# Fitting a nanobody to a helical patch of Caspase-1-A

How can one binder cover greasy side chains while satisfying the polar groups beside them? This site on Caspase-1-A from Percomorphaceae mixes methionine, leucine and proline with glutamine and histidine, mostly on helices. Burying nonpolar surface is generally favorable, but a polar group stripped of water needs a new hydrogen-bond partner.

Target sequence: MAATLMENRTRFVDRCSKEVINQLLDDLLLDGIINDGEKESILEENNSRADKARNLIDVVRMKGDVPSMALINHLQQRDPMLHALLLGL

Starting nanobody: QVQLVESGGGSVQAGGSLRLSCAASGYTLSNNTTAWFRQAPGKGDERVAVIFASVGKTNYADSVKGRFTISQDNAKNTVYLQMNSLKPEDTALYYCASLYITSGGSWEKNWGQGTQVTVSS

Folding the sequences together gives this model.
């Protein structure tokens, strides 16, 4: 699933809303996939929505397939249209 | 072993109706996303309708809004496309696709072979 995130990085960055970014960060924090420092880095060290989305997807995909699957599963709930788009539907 | 099988295609006069079926085997549609696509001669694929079963929502292409309705019968593991007020430009091969999670935890896409719809003027 990390490869799926890489292949669809531009789509995620272009379409993921600020609200969904915040929801996904909270979901991933509760999973233990990211920690408080990583969440704060994504939110505080990136000025634009697009930069926050870039850092979110890059941090997760570089953690490997299990973390990448978790992001994709959370996206099904948080933005089902984007989830479908990323998976080629 | 996963499979999608479309049925219900055929020929109809403009203004008529058809109902397409997309029956799944090897997995359940009840928490998955299923879409209907069409491919008209000389054109690329168009996604005409999608049902997000996990959240109970639907979405439609502008070209079919108000005329087509996607629905799901979980007992029959089948998604339907009700097509009303059909136009010659709706003539296409209609096929369904769905997303599902494999036993290995990966998301996969499954396609049907399609059913032809022909709308005469």
């Amino acid at each position: 699933m990390a490869a799926t995130l890489m292949e669809n990085r531009t789509r995620f960055v272009d379409r993921c809303s600020k609200e969904v970014i915040n929801q996904l960060l909270d979901d991933l924090l509760l999973d233990g996939i990211i920690n408080d420092g990583e969440k704060e880095s994504i939110l505080e060290e990136n000025n634009s929505r697009a930069d926050k989305a870039r850092n979110l997807i890059d941090v997760v995909r570089m953690k490997g397939d299990v973390p990448s699957m978790a992001l994709i599963n959370h996206l099904q709930q948080r933005d089902p249209m984007l989830h479908a788009l990323l998976l080629g539907l | 072993q996963v499979q999608l099988v479309e049925s219900g295609g055929g020929s109809v006069q403009a203004g008529g109706s058809l109902r397409l079926s997309c029956a799944a085997s090897g997995y359940t549609l009840s928490n998955n996303t299923t879409a209907w696509f069409r491919q008209a001669p000389g054109k690329g694929d168009e996604r005409v309708a999608v049902i997000f079963a996990s959240v109970g929502k639907t979405n439609y292409a502008d070209s079919v809004k108000g005329r087509f309705t996607i629905s799901q019968d979980n007992a029959k593991n089948t998604v339907y496309l009700q097509m009303n007020s059909l136009k010659p430009e709706d003539t296409a091969l209609y096929y369904c696709a769905s997303l599902y999670i494999t036993s290995g935890g990966s998301w996969e896409k499954n396609w049907g072979q399609g059913t032809q719809v022909t709308v005469s003027s």

All structures and effects here are computed by a model, with nothing measured in a lab. Numbering runs sequentially along each chain, without an antibody scheme. Every mutation is in the binder, and each mutant is compared with the baseline, the best design so far.

## CDR1 and the base of CDR3

What does N31→Q, a longer amide in CDR1, do?

Prediction: The mutant is expected to bind about as well, and N31 stays. Both residues hydrogen-bond to target Q76 through their backbone, so side-chain length probably matters little. Binder V55 also gains contact with target Q77.

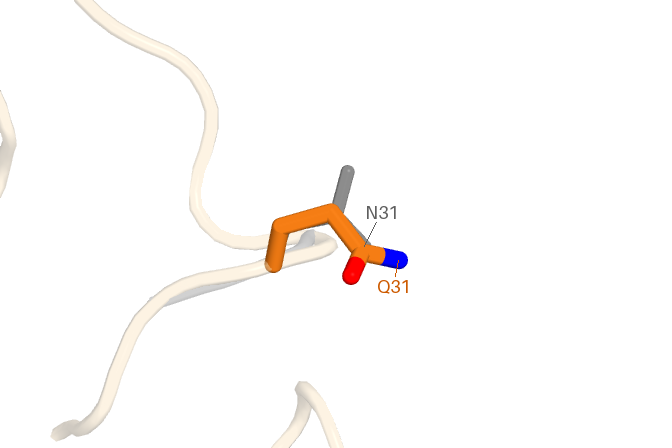
N31→Q, with no target residue near enough to draw; close-ups show old side chains in gray, new ones in orange and target residues in blue. Each close-up shows one of several predicted models, with close polar atoms joined by dashes; only those that persist from model to model count as bonds in the text.

How does L99→M in CDR3 fare?

Prediction: A weaker binder is expected, so L99 remains. Leucine lies against target A84, L87 and L89, while methionine loses A84. The branched side chain may fit this baseline better than the flexible one.

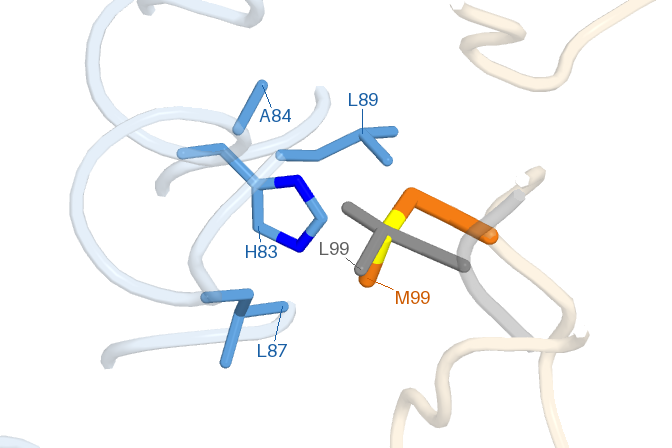
L99→M with target H83, A84, L87 and L89.

What follows from A35→T in CDR1?

Prediction: This mutant is expected to be a weaker binder and is dropped. Alanine rests against L89, the target's last residue, whereas threonine only grazes it. A branched, partly polar group seems a poorer neighbor for that leucine.

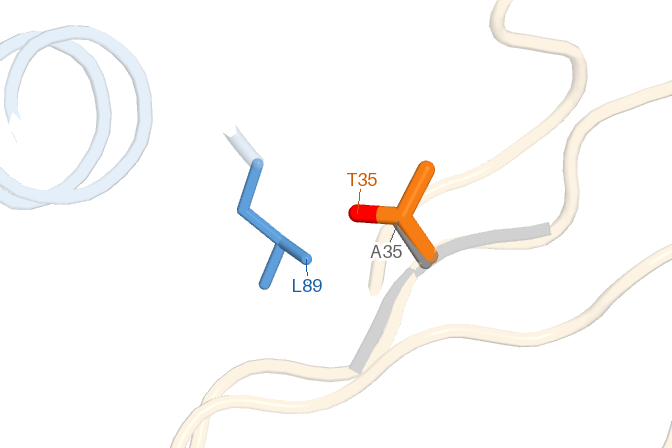
A35→T beside target L89.

## The aromatic residues and their neighbors

What happens when N59→Y in CDR2 joins W107→Y in CDR3?

Prediction: The double mutant is expected to be a stronger binder and becomes the baseline. Position 59 touches target M81 either way. Y107 keeps tryptophan's packing with target M1, I72, H83 and L87 and its hydrogen bond to N73, adds M69, and trades packing on Q76 for a hydrogen bond.

Binder R47 also reaches target M81, while binder N31 and L99 lose target Q76 and A84, respectively. A ring tipped with a hydroxyl plausibly suits this mixed surface, but this comparison cannot separate the mutations.

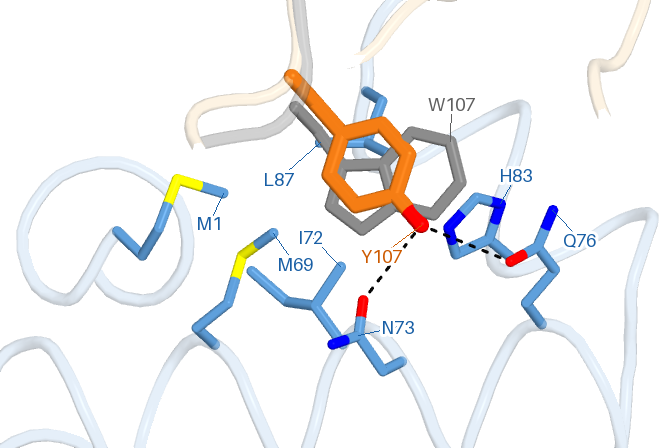
W107→Y among target M1, M69, I72, N73, Q76, H83 and L87.

How do L99→R and Y107→H in CDR3 act together?

Prediction: They are expected to make a weaker binder, and neither is kept. R99 hydrogen-bonds to the backbone of target L87 but leaves L89. H107 retains only target M1 and M69. Binder T33 gains bonds to target Q76 and H83, apparently too little to offset the lost packing and tyrosine's hydrogen bonds.

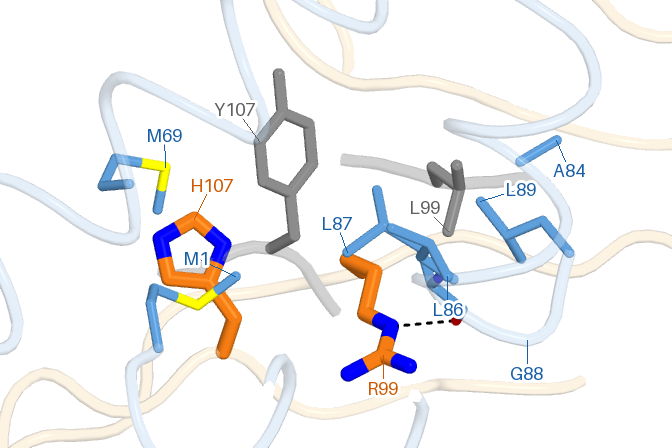
L99→R and Y107→H with target M1, M69, A84 and L86 through L89.

What about G105→Y with Y107→T, moving the tyrosine along CDR3?

Prediction: The expected result is a weaker binder, so the baseline stands. Y105 settles against target M69, which glycine only brushed, but T107 keeps just L87 and makes no hydrogen bonds to the target. The new ring probably cannot replace the old one's broad coverage.

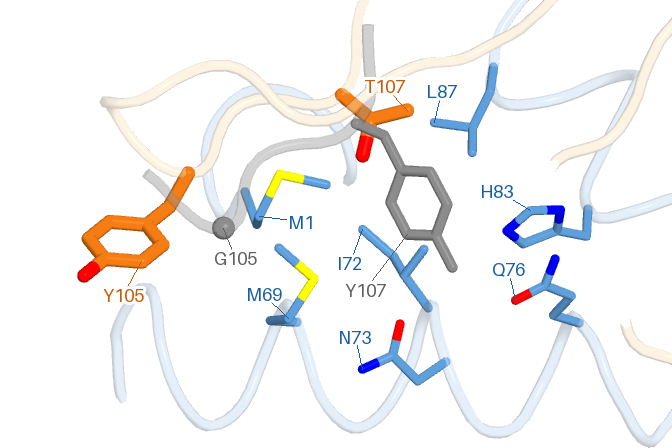
G105→Y and Y107→T with target M1, M69, I72, N73, Q76, H83 and L87.

What does F52→W, a larger ring in CDR2, do?

Prediction: A stronger binder is expected, and W52 enters the baseline. Phenylalanine covers target P80 and M81. Tryptophan extends this to Q76 and H83 and hydrogen-bonds with H83 and the P80 backbone. Its broad face and ring NH appear to serve both kinds of chemistry here.

Among the surrounding shifts, binder V55 moves from target P80 to Q76, binder K57 bonds to the backbone of target Q77, and binder Y107 loses its bond to target Q76.

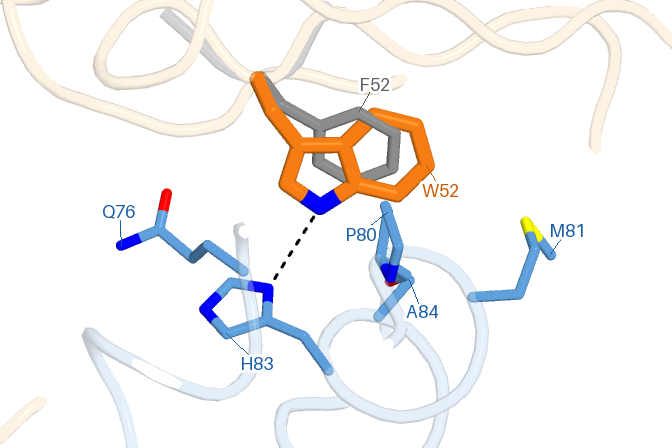
F52→W, with the old binder laid onto the new pose, beside target Q76, P80, M81, H83 and A84.

## The tip of CDR2

How does V55→D, which introduces a negative charge, fare?

Prediction: It is expected to give a much weaker binder, so V55 stays. Valine leans on target Q76 and Q77, whereas aspartate finds no lasting contact. Binder W52 also loses its bond to target P80 and its packing with H83. A carboxylate is costly to remove from water, which may unsettle the loop.

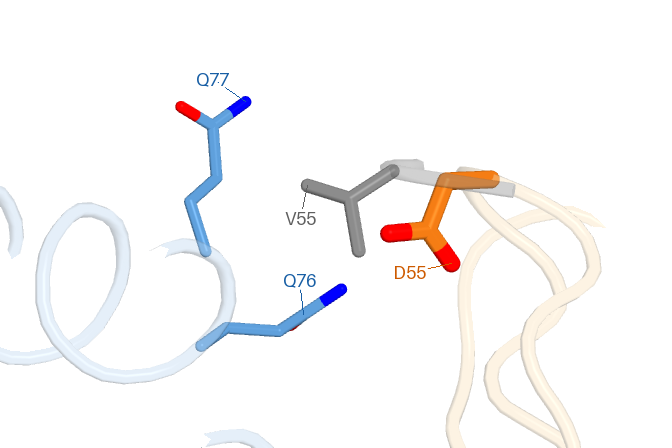
V55→D beside target Q76 and Q77.

What follows from V55→T together with I101→V in CDR3?

Prediction: This mutant is also expected to be a much weaker binder and is set aside. T55 merely skims target Q77, and V101 loses isoleucine's faint touch on target M69. Binder W52 exchanges packing on target H83 for A84. Threonine is shaped like valine, so polarity at 55 is again a suspect, though position 101 may contribute.

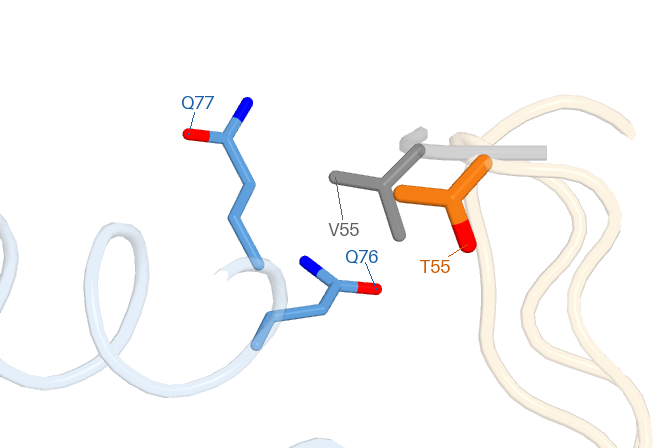
V55→T beside target Q76 and Q77.

## Along CDR3 and across to CDR2

What does S98→I do at the base of CDR3?

Prediction: The mutant is expected to be a weaker binder, and serine stays. Serine lightly touches target L89, but isoleucine holds no stable contact. Despite some packing gains elsewhere, binder L99 loses target L89 and binder W52 loses target H83. The extra bulk may displace its neighbors.

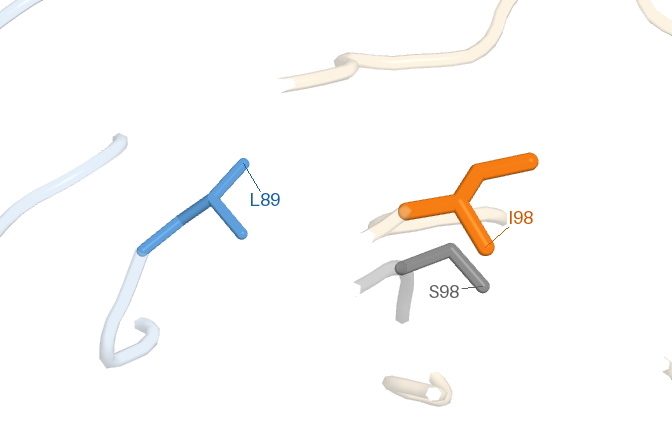
S98→I near target L89.

And S98→Y at the same position?

Prediction: A much weaker binder is expected, leaving the baseline unchanged. Tyrosine, like serine, hardly reaches target L89, and packing on that leucine passes from binder R47 to binder A35. These small shifts do not explain so large a drop, though both mutants at 98 suggest limited room.

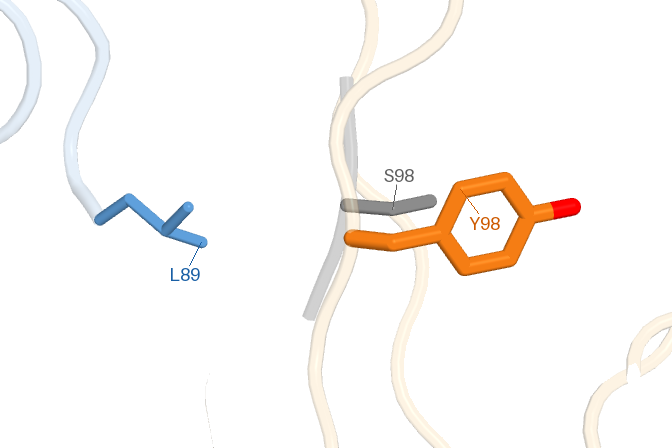
S98→Y near target L89.

How does K57→Y in CDR2 combine with L99→V in CDR3?

Prediction: The pair is expected to yield a weaker binder and is not kept. Y57 replaces lysine's bond to the backbone of target Q77 with one to its side chain and lies against Q77 and P80. V99 still meets target L87 and L89. Binder I101 gains target M69, while binder R47 stops packing against target L89. The contacts offer no clear cause.

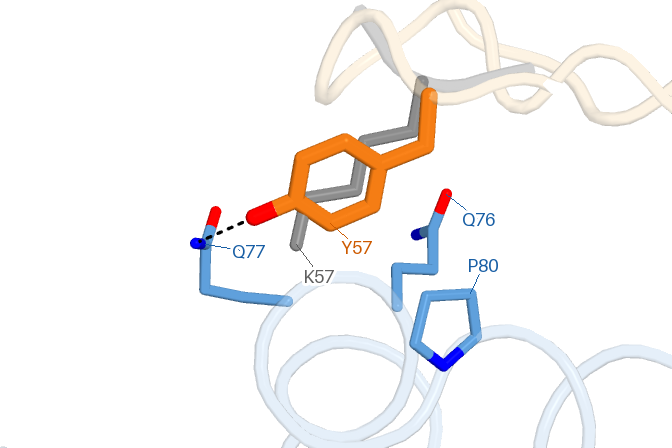
K57→Y with target Q76, Q77 and P80.

What comes of S103→P in the middle of CDR3?

Prediction: This mutant is expected to be a stronger binder and is carried forward. Neither residue makes a sustained contact with the target, so contacts cannot explain the gain. Proline restricts the backbone and might favor a useful loop shape.

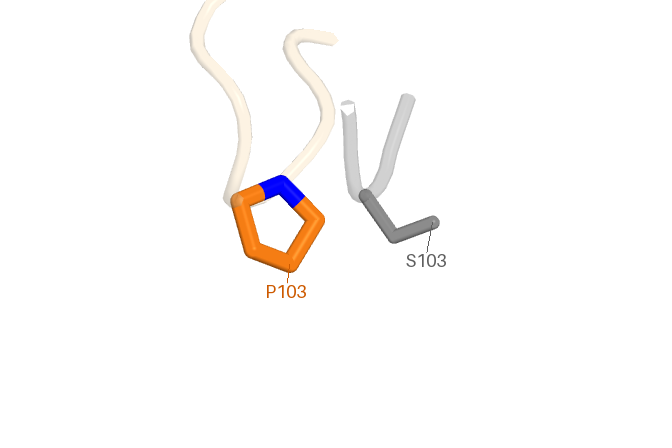
S103→P, with no target residue close enough to draw.

What happens with L99→M and G105→L together in CDR3?

Prediction: A stronger binder is expected, and both join the baseline. M99 keeps target L87 but gives up L89. Where glycine only brushed target M1, L105 forms a backbone-to-backbone hydrogen bond with it and also rests on target D65. This new anchor is a plausible cause, since L99→M alone was unfavorable earlier. That baseline differed, however, so the credit remains uncertain.

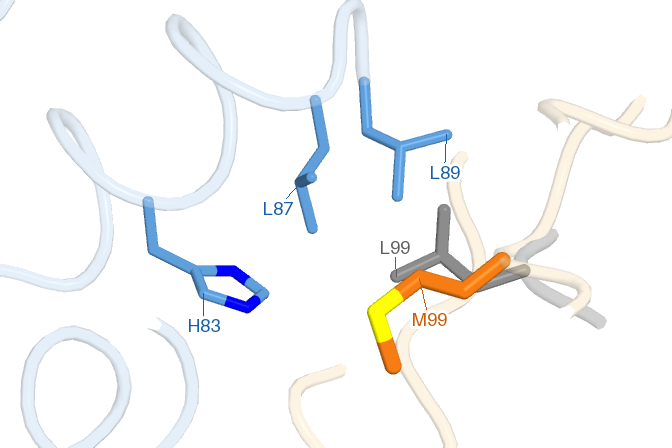
L99→M with target H83, L87 and L89.

## The flanks of CDR2 and CDR3

What does K57→G, removing a CDR2 side chain, do?

Prediction: It is expected to produce a weaker binder, so K57 remains. The bond to the backbone of target Q77 disappears. Binder S54 also loses its bond to target Q76, and binder W52 and R47 lose packing with target H83 and M81, respectively. Lysine may help hold the whole loop in position.

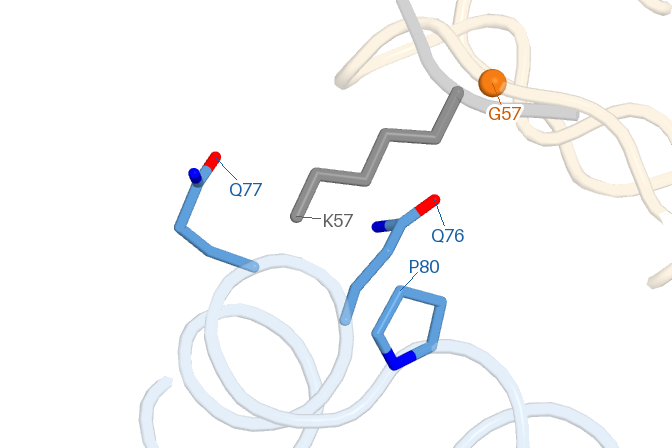
K57→G with target Q76, Q77 and P80.

How does S54→G in CDR2 fare alongside Y107→L in CDR3?

Prediction: The mutant is expected to be a much weaker binder and is discarded. Glycine loses serine's hydrogen bond to target Q76, and the bond from binder T33 to Q76 goes too. In this baseline, Y107 meets target M1, T4 and L87 and bonds to the L87 backbone. Leucine instead touches M1, M69 and I72, with no such bond. Lost polar links probably matter, though neither mutation is isolated.

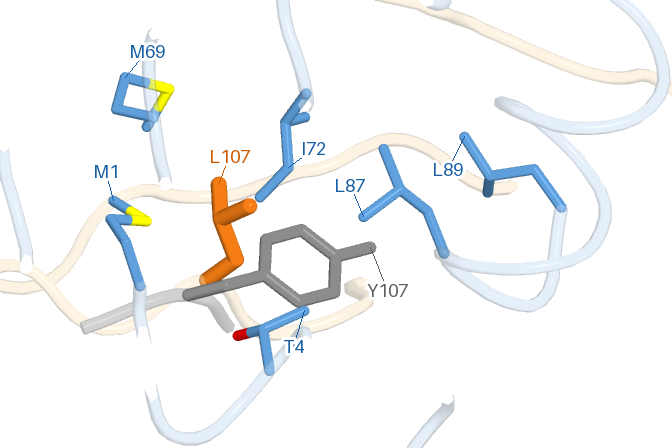
Y107→L among target M1, T4, M69, I72, L87 and L89.

What does Y59→N, restoring the starting CDR2 residue, do?

Prediction: Binding is expected to be about unchanged, and Y59 stays. Either residue contacts target M81, although binder R47 loses M81 in the mutant. This suggests that W107→Y drove the earlier paired gain, with the caution that the background has since changed.

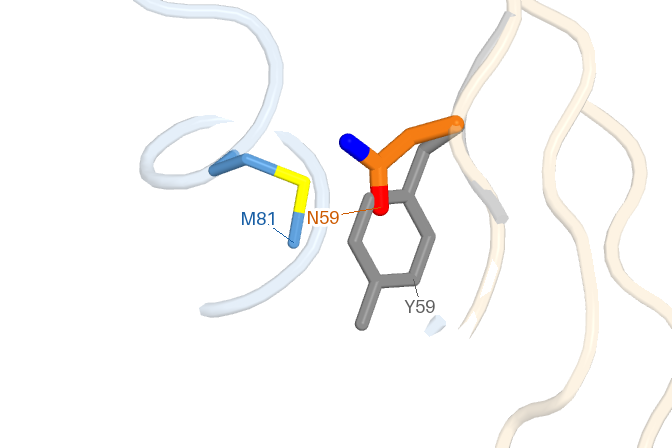
Y59→N beside target M81.

What follows from S106→V in CDR3?

Prediction: A similarly strong binder is expected, and S106 is retained. Both residues only graze target M1, so the added nonpolar surface probably has little to cover.

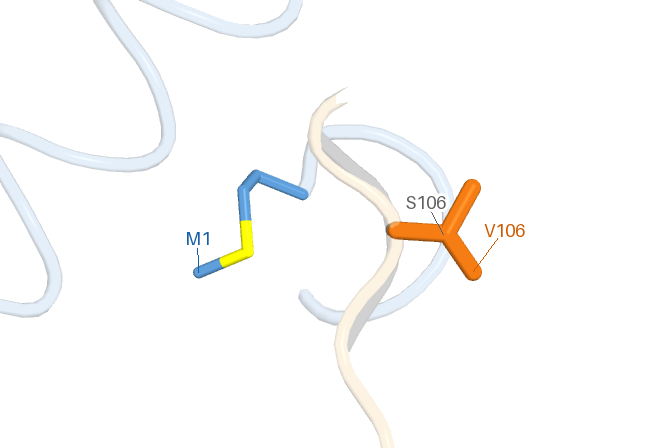
S106→V near target M1.

## The whole interface

The best design carries F52→W, N59→Y, L99→M, S103→P, G105→L and W107→Y. It is expected to be a much stronger binder than the starting nanobody, and its interface is predicted with confidence.

Final sequence: QVQLVESGGGSVQAGGSLRLSCAASGYTLSNNTTAWFRQAPGKGDERVAVIWASVGKTYYADSVKGRFTISQDNAKNTVYLQMNSLKPEDTALYYCASMYITPGLSYEKNWGQGTQVTVSS

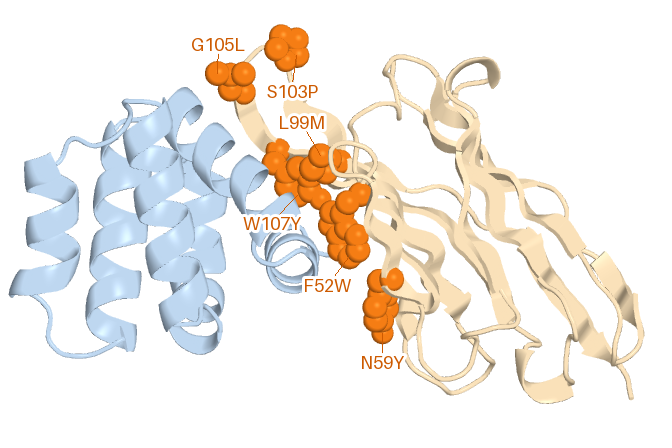
The final complex, with the target pale blue, the binder pale orange and side chains that differ from the start as orange spheres.

The predictions favor aromatics that both pack and hydrogen-bond: tryptophan at binder position 52 against target P80 and H83, and tyrosine at 107 between target M1 and L87. In CDR2 they favor nonpolar V55 against target Q76 and Q77, flanked by hydrogen bonds from binder S54 and K57. In CDR3 they favor proline at 103 and the combination of M99 with L105. Binder T33, A35, F37, R47 and K109 surround the target's terminal L89, while binder positions 31, 59 and 106 tolerate the alternatives tried.

The predictions argue against polar replacements at 55, bulk at 98, threonine at 35 and glycine at 57. They also disfavor every mutant that gives up Y107, although each of those carries a second mutation.